Recognition of a Bradyrhizobium tetratricopeptide repeat protein by a helical minibinder

The binder covers a mostly helical surface of a tetratricopeptide repeat protein from Bradyrhizobium, where aliphatic and aromatic side chains lie alongside arginine, lysine and histidine.

Target sequence: MDPNLVIARHWSGWSQLWLGRGDAAVEQFSIALRLNPLHPHGICNALTGLAYAYFLAGRNEDALSCAAAAIRLIPIFPPAQFILAACHAASGRVEEAQRICAHAMQLFPNKRIAAYTSRMRRLDEAEMLAQALRIAGMPE

Starting binder, 75 residues: MKPEEVAKNIKKDIKKLAKKGKFTFDEFNEEMSEIFKKNIAKADPKDPEELFAKIEKEAKKINFDKAPDLVKILK

Predicted structure:
């Protein structure tokens, strides 16, 4: 696998997401998965990105599926843990969201909602994510 | 800032990161996120396709043979 292409696809996906271009982000993460089917770190990054993109599009079950798959590959990855919690919160499963977030906060005690939302250009999307993480119990 | 300049700055920052050496998966992703966030914020938003095409072009020029810890994360 060409690491230069992995960098270009994965981080194009994240940048598109932060710019509010969710459909373009999904496209880039999907390409990354096709190009890198055997590398758990790359698969985990792309699945996590898809989870965020689907969550912001209101596609909660697709987001949940991607987040769960990322965590099965690499359990110790904070963005995947927190988007999983956000998906449960947005689906009304508040107790499950809080359990996931509390466990993630024990592992990563310095992570804050602002670390994930400050990158986002669209304030409505940032608040949607922040609200779900707040319900899950993540500190500001 | 022009897409070419943004892309070249991203390449420059990634090369600096590669010289630092060891990273966990989380640390690598945080560092890369900051590089892209910082540089994309400087880009003219009118033509994101051109911006990301230039980023891909510049990323292809990076020689990862001297950054074995980064190669482990990417492989």
């Amino acid at each position: 696998m060409d690491p230069n292409l992995v960098i270009a696809r994965h981080w194009s996906g994240w940048s598109q997401l932060w710019l509010g271009r969710g459909d373009a982000a999904v496209e880039q993460f999907s390409i990354a998965l096709r190009l890198n089917p055997l590398h758990p770190h790359g698969i985990c990054n792309a699945l996590t990105g898809l989870a965020y993109a689907y969550f912001l599009a209101g596609r909660n079950e697709d987001a949940l599926s991607c987040a769960a798959a990322a965590i099965r590959l690499i359990p110790i990855f904070p963005p995947a843990q927190f988007i999983l919690a956000a998906c449960h919160a947005a689906s009304g499963r508040v107790e499950e969201a809080q359990r996931i977030c509390a466990h993630a906060m024990q592992l990563f005690p310095n992570k804050r909602i602002a670390a994930y939302t400050s990158r986002m250009r669209r304030l409505d999307e940032a608040e949607m994510l922040a609200q779900a993480l707040r319900i899950a119990g993540m500190p500001e | 800032m022009k897409p070419e300049e943004v892309a070249k700055n991203i390449k420059k920052d990634i090369k600096k990161l590669a010289k630092k050496g060891k990273f966990t998966f989380d640390e690598f992703n945080e560092e890369m996120s900051e590089i892209f966030k910082k540089n994309i914020a400087k880009a003219d938003p009118k033509d994101p396709e051109e911006l990301f095409a230039k980023i891909e072009k510049e990323a292809k020029k990076i020689n990862f043979d001297k950054a074995p810890d980064l190669v482990k994360i990417l492989k």

The binder's second helix lies against target Trp11, Trp18 and Phe77 and forms salt bridges with Lys111 and Arg119. Its third helix follows the target's first, and its tail reaches target Pro3 and His39. Each round edits the running best, initially the starting binder. All structures and binding effects are computed estimates, which only experiment could confirm.

1. Binder Phe64 goes to Asn and Lys72 to Ala. The loop phenylalanine rests on target Pro3, Asn4 and Ile7, while the lysine grazes His41. With these edits installed, the binder is predicted to be inferior. Neither new residue keeps a steady contact. Uncovering the nonpolar patch beneath the ring is the likely cost, though the edits are not tested separately.

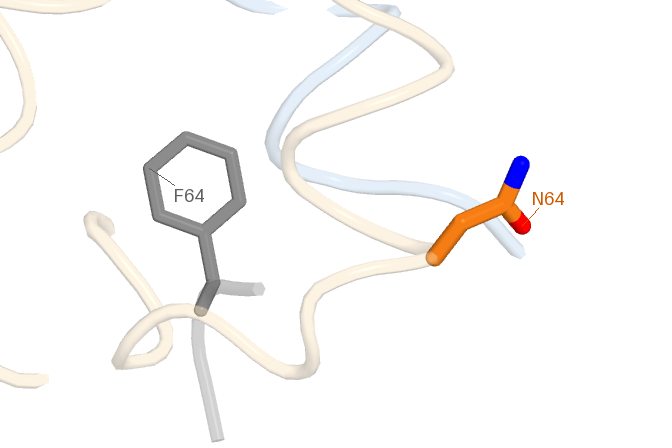
Phe64 to Asn, with the old binder laid onto the new pose, old side chain gray and new orange; target residues, blue in close-ups, are too distant to appear here. These views use one predicted model apiece and draw its polar contacts as dashes; a bond that most other predictions lack is treated as absent in the text.

2. Binder Glu56 goes to Asp and Lys60 to Phe, both in helix 3. The glutamate touches target Ala8 and pairs with Arg9; the lysine only brushes Asn4. The predicted effect on binding, judged against the running best, is a large reduction. No reliable bound arrangement emerges. Aspartate may be too short for the salt bridge, or the ring may crowd the target helix.

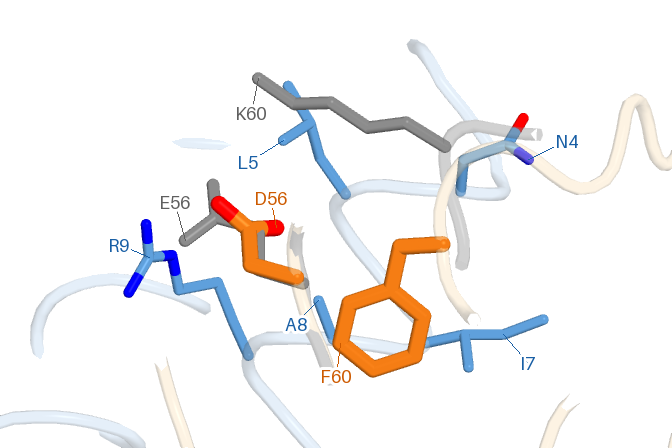
Glu56 to Asp and Lys60 to Phe, laid onto the earlier pose beside target Asn4, Leu5, Ile7, Ala8 and Arg9.

3. Binder Phe36, which meets target Trp11, goes to Trp, and Leu74, which meets Pro3 and Val6, goes to Ile. Predicted binding is far worse than that of the running best. The binder cannot be placed with confidence. Both edits preserve hydrophobic character, so the likely fault is shape, whether the larger ring or the shifted branch.

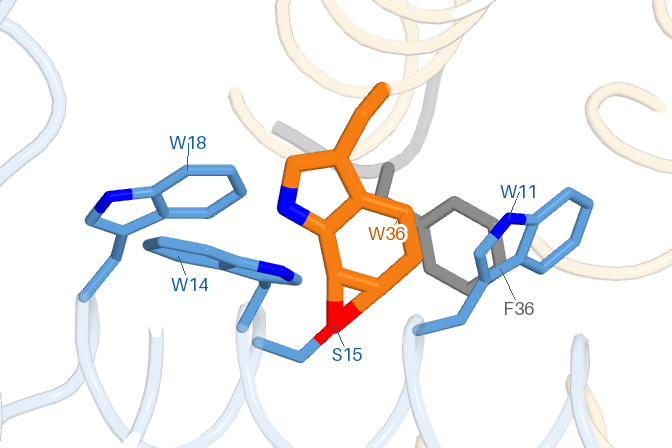
Phe36 to Trp, with target Trp11, Trp14, Ser15 and Trp18.

4. Binder Met32, lying against target Ile7 and Trp11 from helix 2, goes to Gln. With glutamine installed, the binder is expected to prove far inferior. Gln32 holds no steady contact, and the salt bridges from binder Asp26 to target Lys111 and from Glu30 to Arg119 disappear. An amide of similar length probably cannot replace methionine here because it is costly to strip of water.

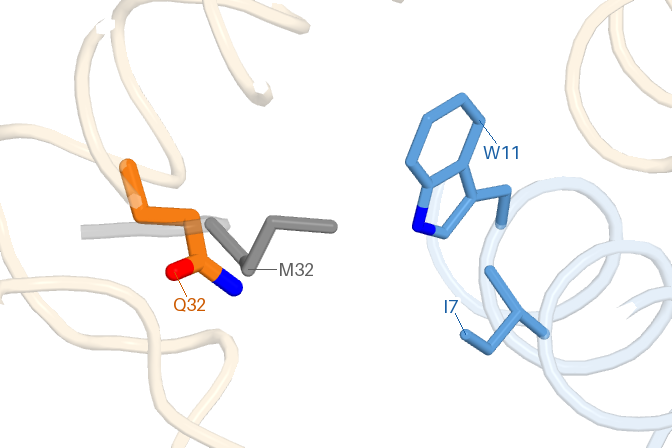
Met32 to Gln, with target Ile7 and Trp11.

5. Binder Phe36 goes to Tyr and Lys75 to Phe. The former touches target Trp11; the latter lies against His39 and makes a backbone hydrogen bond there. The computed effect on binding is a large reduction. There is no trustworthy pose to inspect. Together with round 3, this suggests that position 36 tolerates little added bulk or polarity, although each round includes another edit.

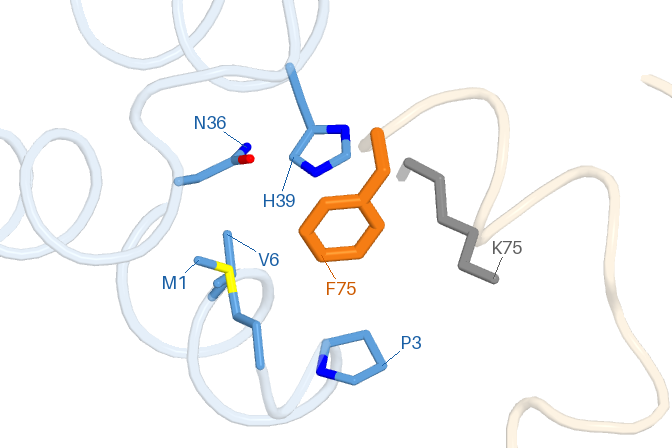
Lys75 to Phe, with target Met1, Pro3, Val6, Asn36 and His39.

6. Binder Ala59 in helix 3, whose contact is a backbone hydrogen bond to target Asn4, goes to Ile. Predicted binding is far better than that of the running best, and the edit is carried forward. Ile59 keeps the bond and settles against target Asn4, Ile7 and Ala8. It probably fills space that alanine leaves empty, outweighing a lost hydrogen bond from binder Ser33 to target Arg119.

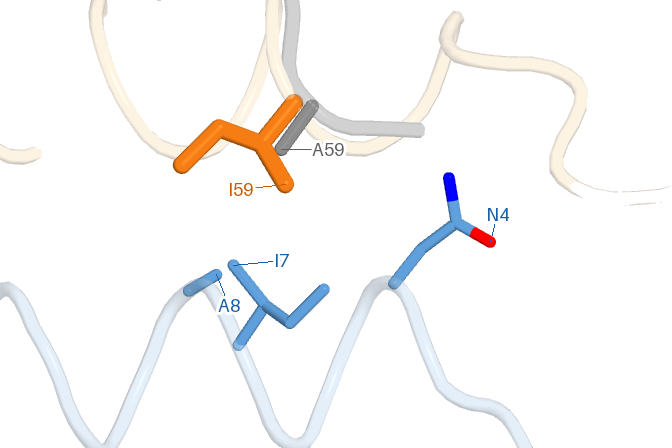
Ala59 to Ile, with target Asn4, Ile7 and Ala8.

7. Binder Ser33, against target Trp11 and Trp18, goes to Thr, and Glu49, paired with target Arg21, goes to Met. With both installed, the binder is predicted to be inferior. Thr33 touches Trp18 and Arg119 but leaves Trp11, and Met49 scarcely reaches Arg21. Either the lost salt bridge or a branched residue beside the tryptophans could be responsible.

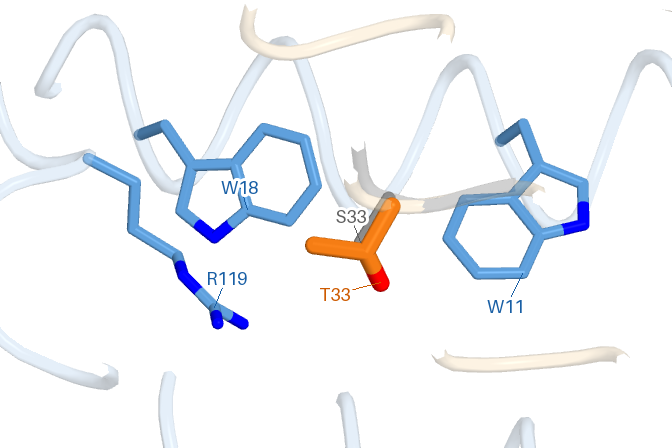
Ser33 to Thr, with target Trp11, Trp18 and Arg119.

8. Binder Lys37, alongside target Arg119, goes to Met, and Ile62, whose loop backbone bonds to target Asn4, goes to Leu. The predicted effect on binding is neutral, and neither edit is kept. Met37 adds contact with target Trp18 without evident net benefit. Leu62 retains the hydrogen bond, which needs no particular side chain.

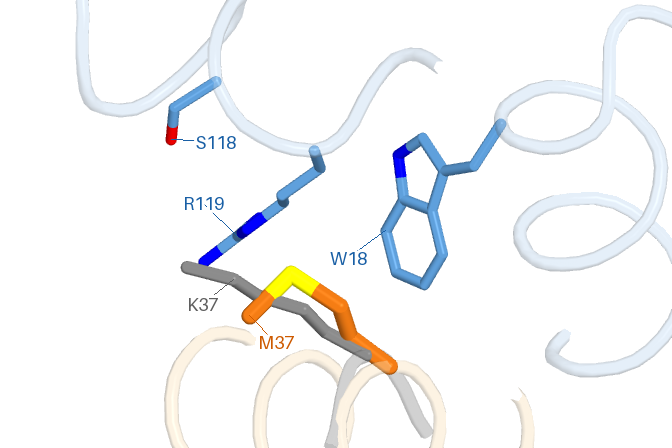
Lys37 to Met, with target Trp18, Ser118 and Arg119.

9. Binder Phe25 and Lys46 both go to Glu. The ring sits among target His41, Cys44, Asn45, Ile74 and Phe77, whereas the loop lysine has no steady partner. Modelled binding is far worse than that of the running best. No dependable pose is found. The likeliest cause is placing a charge in a largely nonpolar pocket.

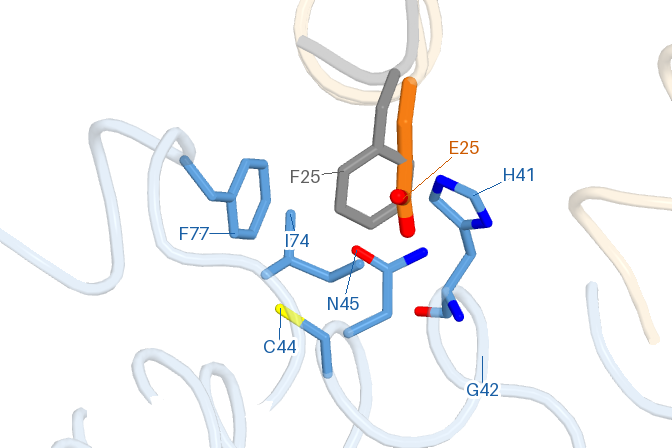
Phe25 to Glu, laid onto the earlier pose among target His41, Cys44, Asn45, Ile74 and Phe77.

10. Binder Asn29 goes to Leu and Ala41 to Lys. The asparagine touches target Trp11 and Phe77 and hydrogen-bonds to Asn45; the alanine grazes Arg121. With these installed, the binder is expected to be far inferior. Leu29 keeps the aromatic neighbors but loses the bond, and Lys41 finds no lasting contact. Giving up a polar partner without gaining new packing may explain the decline.

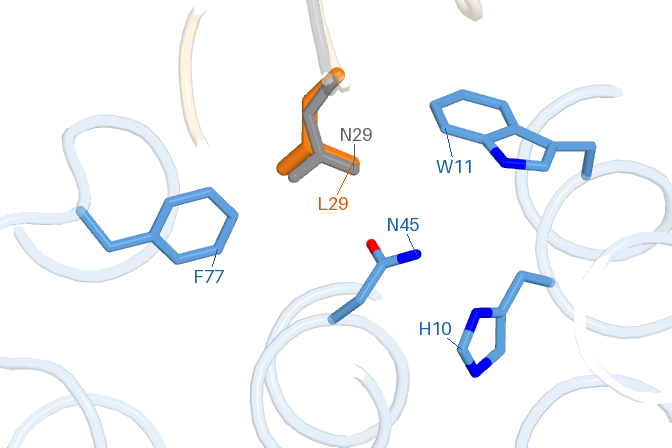
Asn29 to Leu, with target His10, Trp11, Asn45 and Phe77.

11. Binder Lys37 goes to Val and Lys75 to Leu. The first lies beside target Arg119; the second touches Met1 and His39 and shares a backbone bond with His41. The predicted effect on binding is an improvement, and both edits are carried forward. Val37 adds target Trp18, while Leu75 adds Pro3 and shifts its backbone bond to Gly42. More nonpolar contact and less positive charge near Arg119 may help, but Met37 offers both in round 8 without net gain, so the credit remains uncertain.

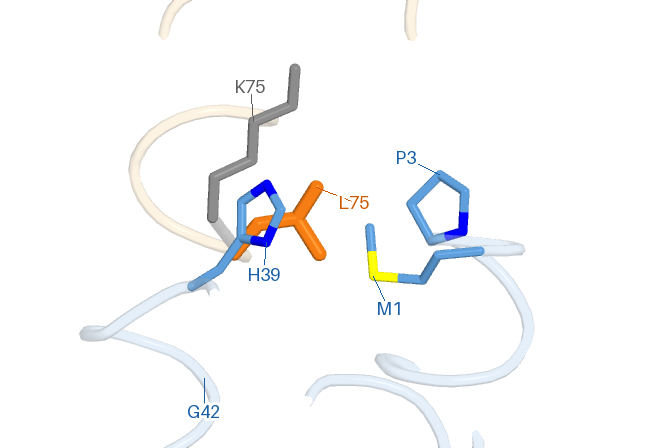
Lys75 to Leu, with target Met1, Pro3, His39 and Gly42.

12. Binder Ser33, now touching only target Trp18, goes to Ala, and Ile73, which skims target His41, goes to Leu. Computed binding is better than that of the running best, and both edits are kept. Ala33 meets Trp11 as well as Trp18, Leu73 stays peripheral, and binder Phe64, Val71 and Leu74 gain contact with target Pro3. A small, helix-favoring residue plausibly suits the tryptophans, although Leu73 may help position helix 4.

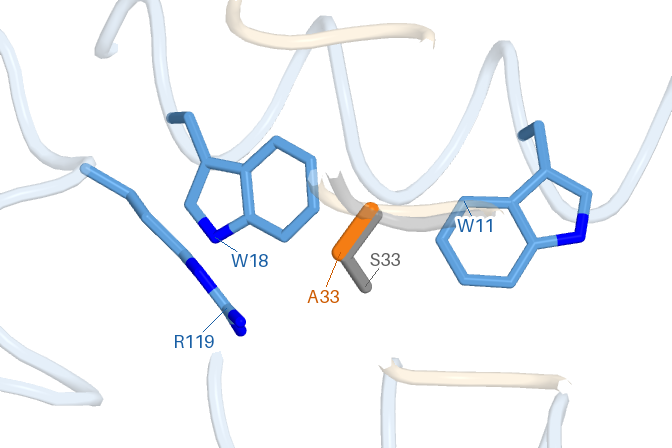
Ser33 to Ala, with target Trp11, Trp18 and Arg119.

13. Binder Phe25, seated among target His41, Cys44, Ile74 and Phe77, goes to Met. With methionine installed, the binder is predicted to be inferior. Met25 keeps those neighbors and adds Asn45, but binder Phe64, Val71 and Leu74 leave target Pro3. A rigid ring probably fills the pocket better than a flexible chain does.

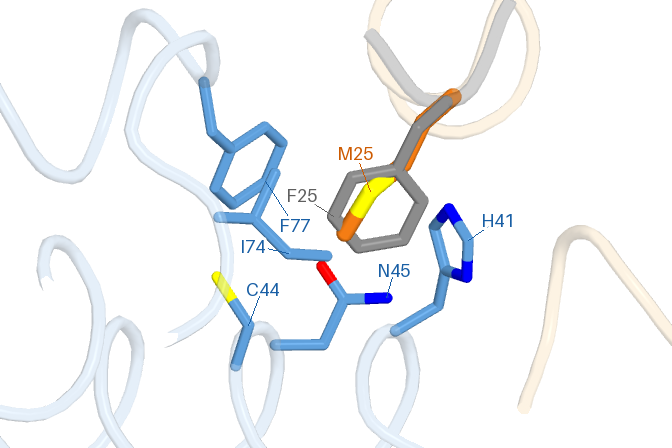
Phe25 to Met, with target His41, Cys44, Asn45, Ile74 and Phe77.

14. Binder Asn29, bonded to target Asn45 beside Trp11 and Phe77, goes to Phe. The modelled effect on binding is neutral, so asparagine stays. The ring loses the hydrogen bond but extends to target Trp14 and Pro79. This wider packing, which leucine lacks in round 10, may repay the loss.

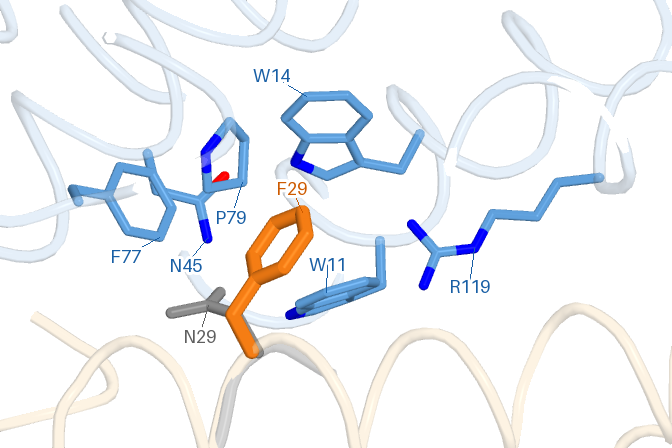
Asn29 to Phe, with target Trp11, Trp14, Asn45, Phe77 and Pro79.

15. Binder Asp26, which touches target Pro78 and pairs with Lys111, goes to Gly, and Leu73, at the fringe of target His41, goes to His. Predicted binding is worse than that of the running best. Gly26 merely grazes target Phe77, and His73 brushes His41 and Gly42. The missing salt bridge and glycine's tendency to loosen a helix are plausible causes, though histidine may contribute.

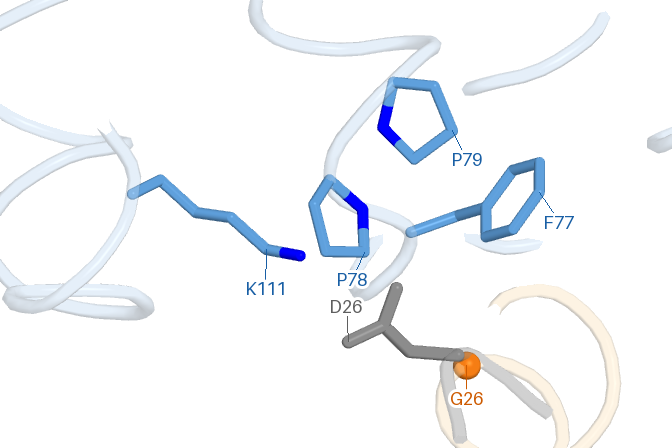
Asp26 to Gly, with target Phe77, Pro78, Pro79 and Lys111.

16. Binder Asn29, the partner of target Asn45, again goes to Phe, and Pro48, against target Arg21, goes to Leu. With both installed, the binder is expected to be equivalent, and neither is kept. Phe29 repeats its earlier contacts, and Leu48 trades Arg21 for target Leu19. Comparison with round 14 suggests that this trade matters little.

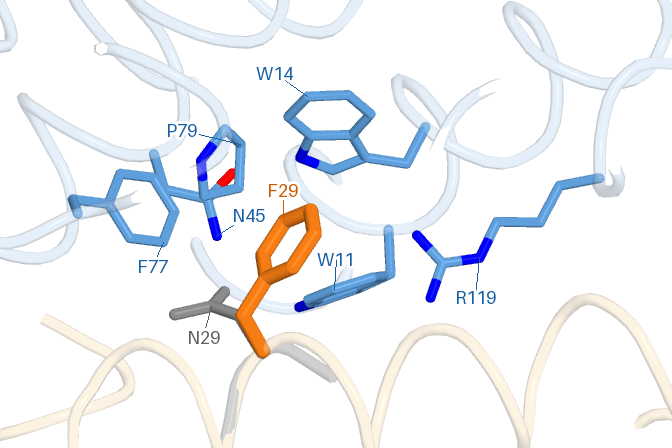
Asn29 to Phe, with target Trp11, Trp14, Phe77, Pro79 and Arg119.

17. Binder Asn29, with its same partners, goes to Trp, and Leu75, resting on target His39, goes to Ser. The predicted effect on binding is neutral, leaving the running best unchanged. Trp29 gives up Asn45 but adds target Trp14, Trp18, Pro79 and Arg119. Ser75 keeps His39 and gains backbone hydrogen bonding with His41, while binder Leu74 loses its bond to target Gly42. Gains and losses appear to cancel.

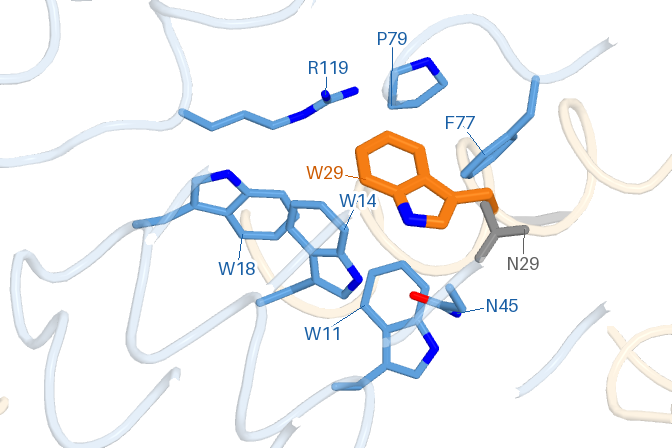
Asn29 to Trp, with target Trp11, Trp14, Trp18, Phe77, Pro79 and Arg119.

18. Binder Ala33, against target Trp11 and Trp18, goes to Glu, and Glu56, touching target Ala8 and paired with Arg9, goes to Tyr. Computed binding is worse than that of the running best. Glu33 forms a salt bridge with target Arg119 as binder Glu30 loses its own, and Tyr56 meets Leu5 and Ala8 but forfeits Arg9. The new bridge may simply replace an old one, leaving the loss at Arg9 uncompensated.

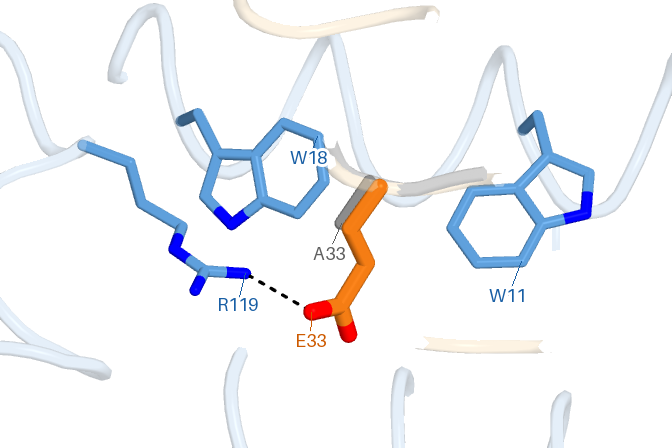
Ala33 to Glu, with target Trp11, Trp18 and Arg119.

The best design overall comes from round 12 and is predicted to bind far better than the start, with a confidently modelled interface. It carries Ser33 to Ala, Lys37 to Val, Ala59 to Ile, Ile73 to Leu and Lys75 to Leu.

Final sequence: MKPEEVAKNIKKDIKKLAKKGKFTFDEFNEEMAEIFVKNIAKADPKDPEELFAKIEKEIKKINFDKAPDLVKLLL

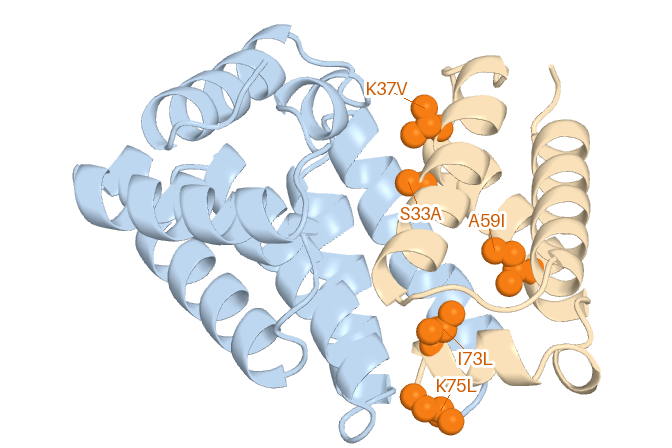
The final complex, target pale blue and binder pale orange, with side chains that differ from the start as orange spheres.

The predictions favor a closely fitted nonpolar face on binder helix 2: Phe25 in the pocket by target Ile74 and Phe77, Met32 and Phe36 against Trp11, and compact Ala33 and Val37 beside Trp18. On helix 3, binder Ile59 against target Asn4, Ile7 and Ala8 gives the clearest predicted gain; the other gains come from paired edits. Binder Phe64 and Leu74 cover target Pro3 and Ile7, and Leu75 meets His39. Binder Phe52 also lies broadly on the target's first helix but is untested.

Around this core, the predictions favor keeping acidic binder residues at 26, 30 and 56, opposite target Lys111, Arg119 and Arg9. Position 29 accepts either hydrogen-bonding asparagine or a broad aromatic ring. They disfavor removing the ring at 25 or placing a polar amide at 32 and, on the weaker evidence of paired edits, enlarging 33 or 36, putting leucine at 29, or making 64 small and polar.